Designing a minibinder for the At1g61320/AtMIF1 LRR domain-containing protein

The target is the At1g61320/AtMIF1 LRR domain-containing protein from asterids.

Target sequence: MPAGTGTSGRTPPHVERESGLLSTLGQDLKRLRKLDLSFNDMLLDKELISMLVSCNNLNELKVRGCKKLTNLAVVSLAKCCERLQSVDVMYCCGMDAQGVEFFVLNSPNLRLLHVEGNKVSDVARTWASHKSIEVVA

Starting binder: NVITAEYDDLDDGTSVTFVLLPNRIIKKVTTADGNELTFDQSRIGDWIKLTVHLNKGDKTVRIFL

Every structure and binding verdict here was predicted by computer, and none was measured.

1. The first mutant, Y7->V in the binder's first strand, had weaker predicted binding than the starting design, the initial template. Tyrosine lay against target D28, R31 and L32, while valine reached only R31 and L32. The binder shifted, and its V16 and T17 also lost hold of D28, although its E6 gained a salt bridge to target K34. Valine was probably too short to fill this site.

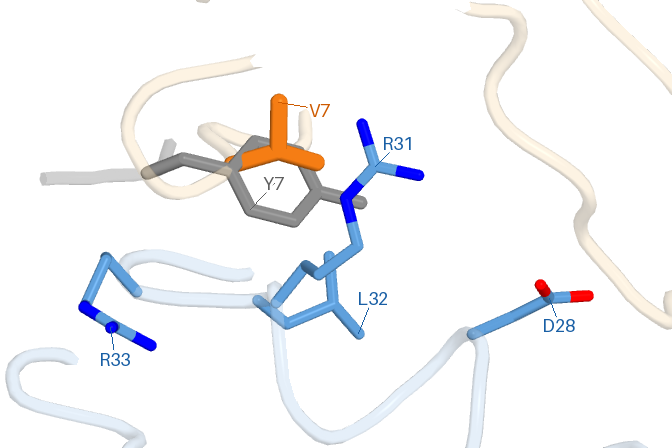
Y7->V beside target D28, R31, L32 and R33, with the old side chain in gray, the new one in orange and the target's residues in blue. Only one of the repeated predictions is pictured each time, with dashes for its possible hydrogen bonds; the text counts only contacts that most of the models share.

2. With E6->D, predicted affinity decreased. Both residues made backbone hydrogen bonds with target R33 and K34 and rested against K34. Those unchanged contacts don't explain the drop, though the shorter aspartate may reach the lysine's charge less easily.

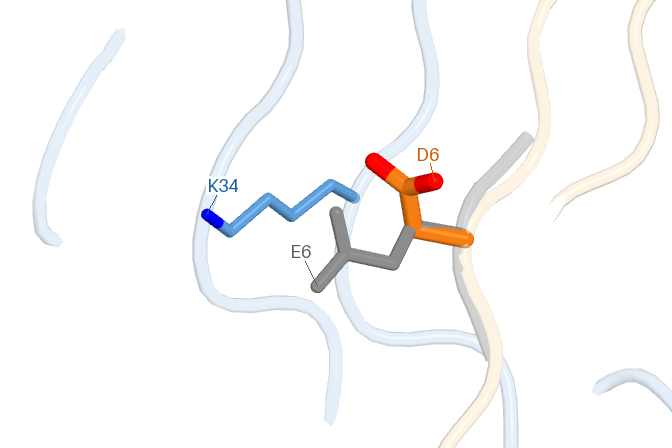
E6->D next to target K34.

3. K49->G, in the fifth strand, was predicted to destabilize the complex. Lysine had only grazed target L25, and glycine made no lasting contact. Glycine's flexibility tends to weaken beta strands, so the cost may have been partly to the binder's own fold.

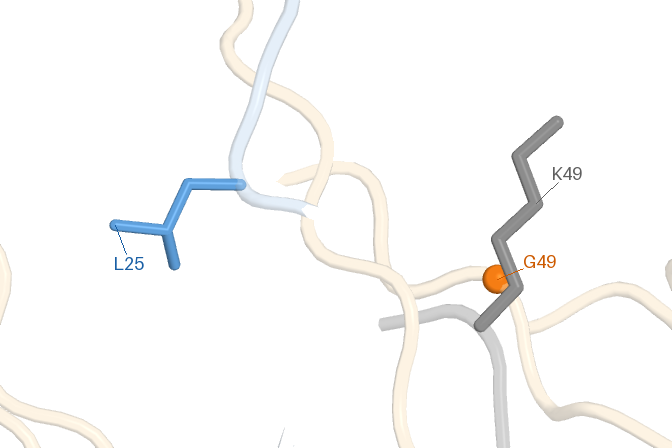
K49->G near target L25.

4. F18->W, in the second strand, was predicted to be tolerated, with no real gain. Phenylalanine had brushed target T24, whereas the larger tryptophan settled against target L35. Meanwhile binder Y7 lost contact with target D28, which may have offset the new hydrophobic packing.

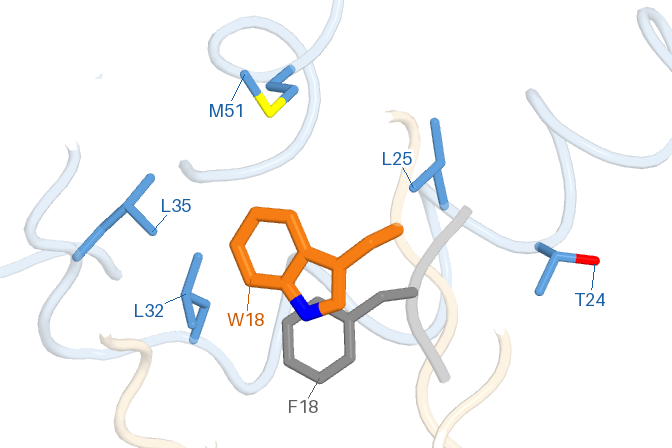
F18->W among target T24, L25, L32, L35 and M51.

5. Predicted binding stayed about level with S15->P. Serine and proline both only skimmed target D28, so this second-strand position seemed to contribute little.

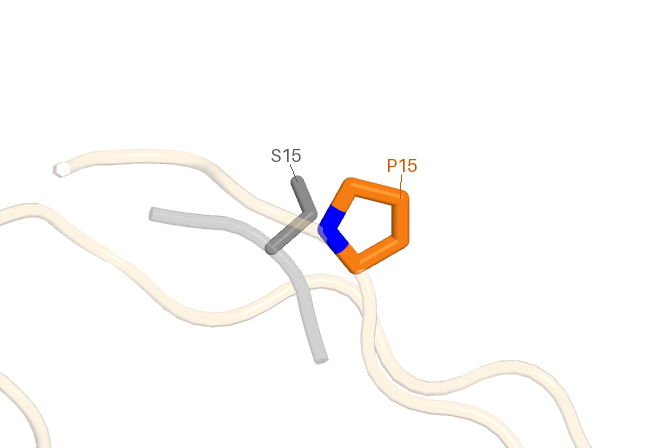
S15->P, with no target residue close enough to be drawn.

6. D11->P/V19->P gave stronger predicted binding and became the template. In its loop, position 11 had only faint contact with target R31 before and after. In the second strand, V19 had grazed target L21, L22 and S23, but P19 nestled against L25 and M51, a nonpolar helical surface suited to proline's ring. The binder repositioned, its T17 gained a hydrogen bond to target D28, and its I44 and W47 met target L21 and E47, respectively. The contacts point toward P19, but neither edit was tested alone.

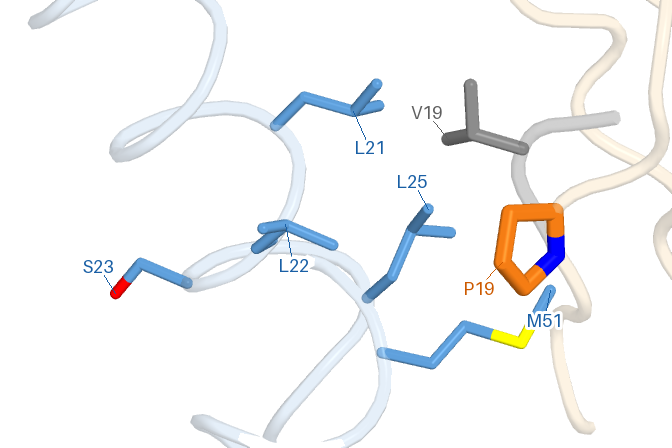
V19->P with target L21, L22, S23, L25 and M51.

7. A5->H/L21->Y was predicted to be severely damaging. In the first strand, alanine had lightly touched target L32, K34 and L35, and histidine pressed against both leucines. Binder loop position 21 stayed against target E47. Binder P19 and P22 gained packing, but binder D9 lost its backbone hydrogen bond to target R31, while V16 lost its packing and T17 a hydrogen bond at target D28. The added bulk perhaps pried the binder off that helix, though either edit could be responsible.

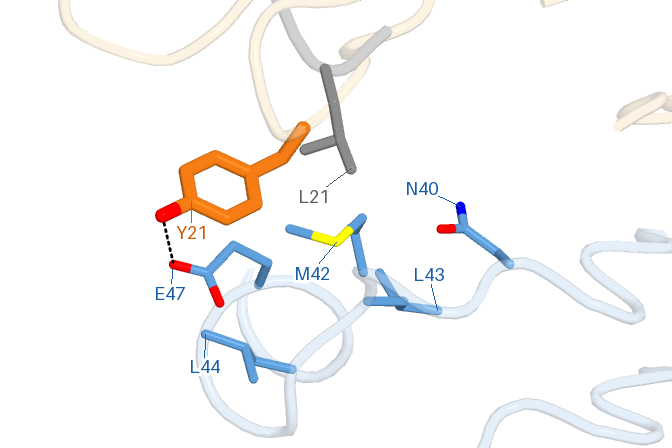
L21->Y near target N40, M42, L43, L44 and E47.

8. D33->N left predicted affinity essentially unchanged. Neither residue at this loop position stayed in contact with the target, so the charge there apparently mattered little.

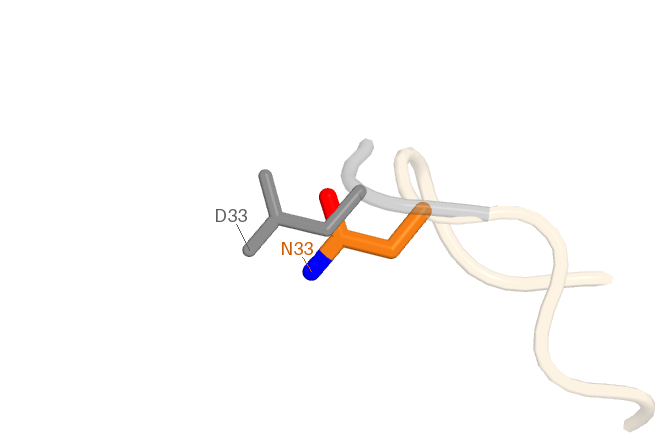
D33->N, with no target residue within drawing range.

9. The N23->D mutant was superior by the score and took over as the template. Neither asparagine nor aspartate in this loop held a contact with the target. However, binder P11 now leaned on target R31, and binder L21 on target K46. The benefit was presumably indirect, perhaps through the loop's shape or charge.

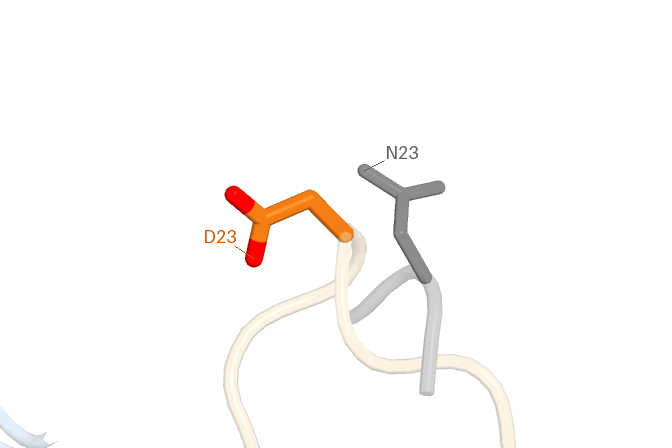
N23->D, with no target residue near enough to show.

10. Predicted affinity decreased sharply with Y7->H/D9->K. Histidine kept tyrosine's contacts with target R31 and L32, and lysine kept the loop's backbone hydrogen bond to R31. Elsewhere, binder V16, P19 and L21 came away from target D28, S50 and L44, respectively. Histidine offers less hydrophobic surface, and lysine brings positive charge toward target R31 and R33. Either could have hurt, and this mutant didn't separate them.

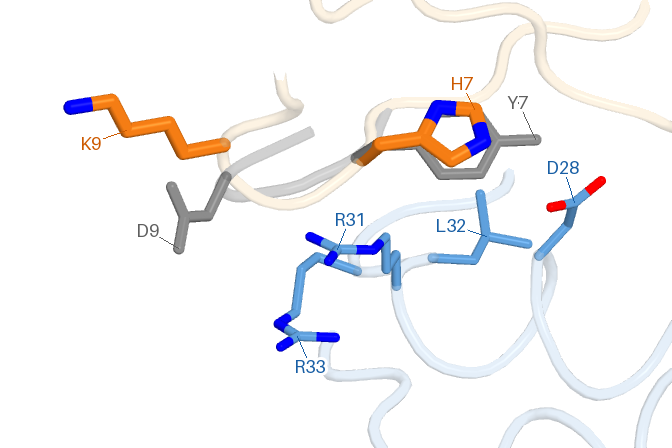
Y7->H/D9->K beside target D28, R31, L32 and R33.

11. S42->R, in the fourth strand, was about even with the template by the score. Neither side chain engaged the target. Binder D46 came near the like-charged target E18, and binder L21 lost target L44, both without evident cost.

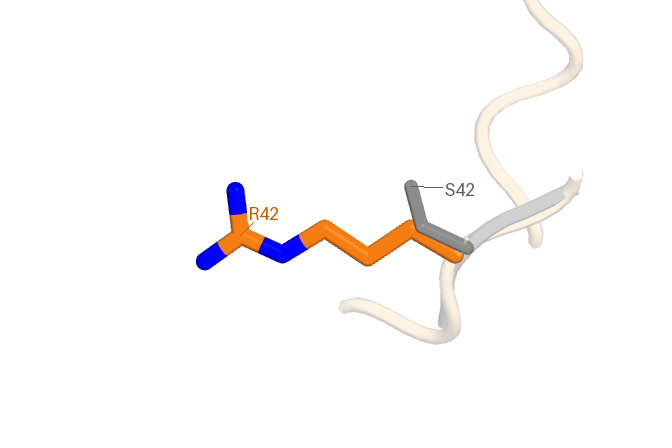
S42->R, with no target residue close enough to appear.

12. For E6->S/Y7->V, predicted binding was weaker. Serine preserved the backbone pairing with target R33 and K34, and valine still met R31 and L32. Binder A5, T17 and F18 found new contacts, but P11 left target R31, and V16's packing and T17's backbone hydrogen bond with target D28 disappeared. Those D28 losses echoed the first mutant, suggesting that valine again played a part. Serine's share remained unknown.

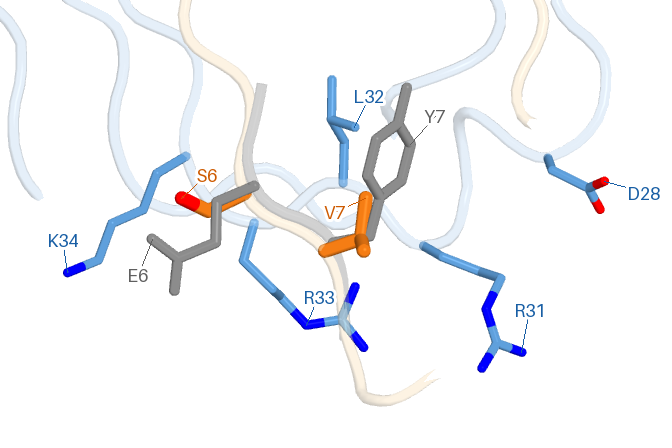
E6->S/Y7->V alongside target D28, R31, L32, R33 and K34.

13. L65->Q, at the binder's C terminus, was predicted to stabilize the complex and was carried forward in the template. Leucine had just brushed target N40, and glutamine had no persistent contact. Binder N1 and V2 let go of N40, and L10 of target R31, while binder F18 gained target L35 and M51, and P19 gained L29. Peripheral contacts thus appear to have been traded for better hydrophobic packing, though how glutamine caused this was unclear.

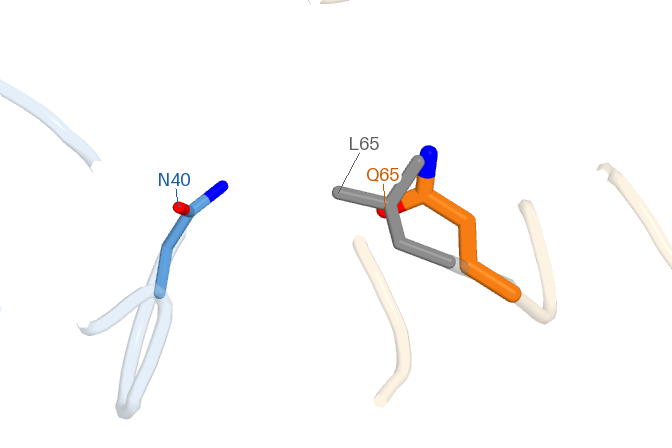
L65->Q near target N40.

14. N1->M was predicted to be neutral. Asparagine had skimmed target S38, F39 and N40, and methionine rested more firmly on N40. Packing at this end of the chain seemed to be worth little.

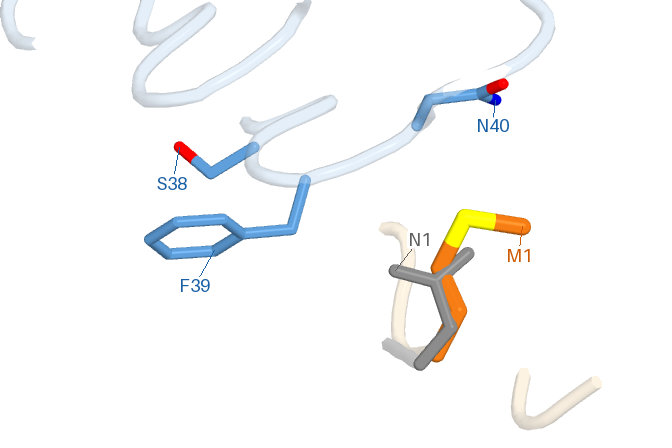
N1->M by target S38, F39 and N40.

15. Predicted affinity held roughly steady with I44->V in the fourth strand. Isoleucine covered target L21 and L22, while the shorter valine kept only L21, so the L22 contact looked dispensable.

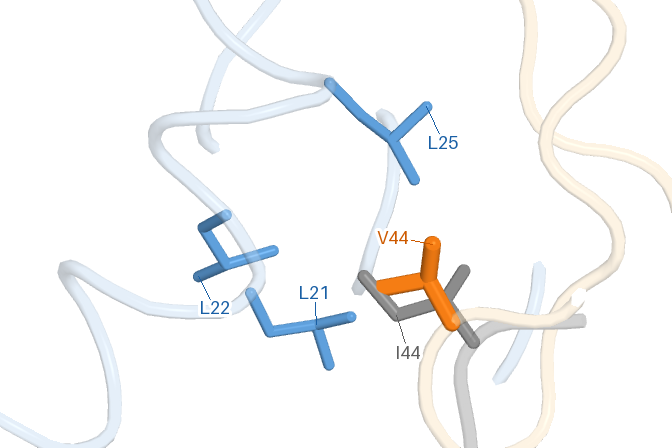
I44->V facing target L21, L22 and L25.

16. The A5->E mutant was inferior by the score. Where alanine had lightly touched target L32, K34 and L35, glutamate pushed against L32. Binder E6 gained a salt bridge to target K34, but D8 lost its own to target R33, and P19 lost target M51. A larger, charged side chain probably fits poorly beside these leucines.

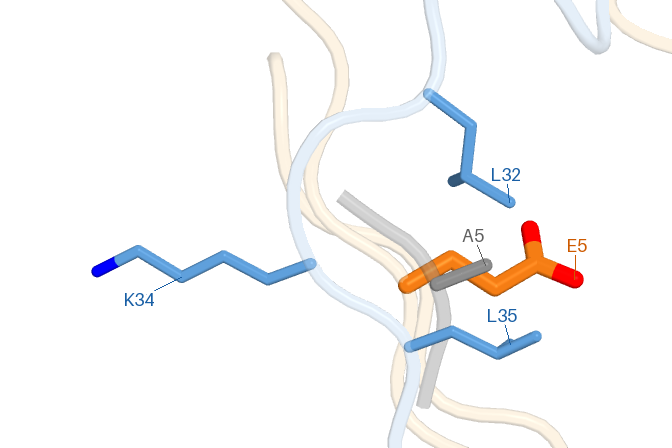
A5->E against target L32, K34 and L35.

The best design overall carried D11->P/V19->P/N23->D/L65->Q. Its predicted binding was far stronger than the starting design's, and its interface was modelled with confidence.

Final binder: NVITAEYDDLPDGTSVTFPLLPDRIIKKVTTADGNELTFDQSRIGDWIKLTVHLNKGDKTVRIFQ

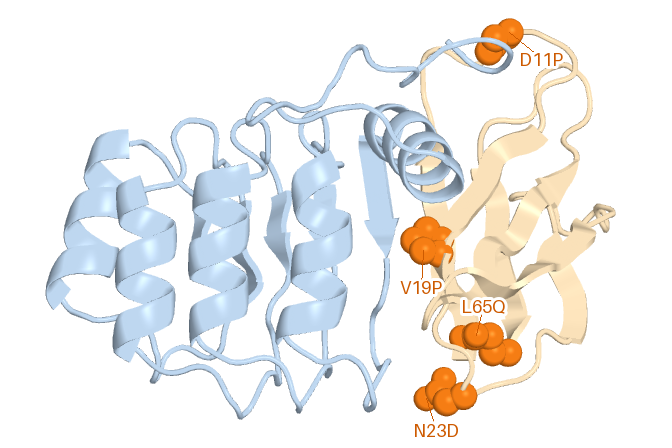
The whole final complex, with the target in pale blue, the binder in pale orange and the side chains that differ from the start as orange spheres.

The predictions favor a binder that pairs its first strand with the target's strand, through backbone hydrogen bonds from binder T4, E6 and D8 to target D36, K34, R33 and R31. Along that edge, they favor a small residue at binder position 5, glutamate at 6 and a large aromatic such as tyrosine at 7, over target R31 and L32. An acid at 8 suits target R33.

Beside this, the modelled interface relies on nonpolar side chains, with binder F18 and P19 covering target L25, L29, L35 and M51. Binder I44 and K49 meet target L21, and binder L21 and W47 lie against target E47. Tryptophan at 18 and valine at 44 were tolerated. Binder T17 hydrogen-bonds to target D28, and losses at D28 accompanied several weaker predictions. Binder R24 adds a salt bridge to target D41, and aspartate at 23 and glutamine at 65 were favored without steady contacts of their own.

The predictions argue against glutamate at binder position 5, aspartate at 6, valine at 7 and glycine at 49, and most strongly against the pairs A5->H/L21->Y and Y7->H/D9->K.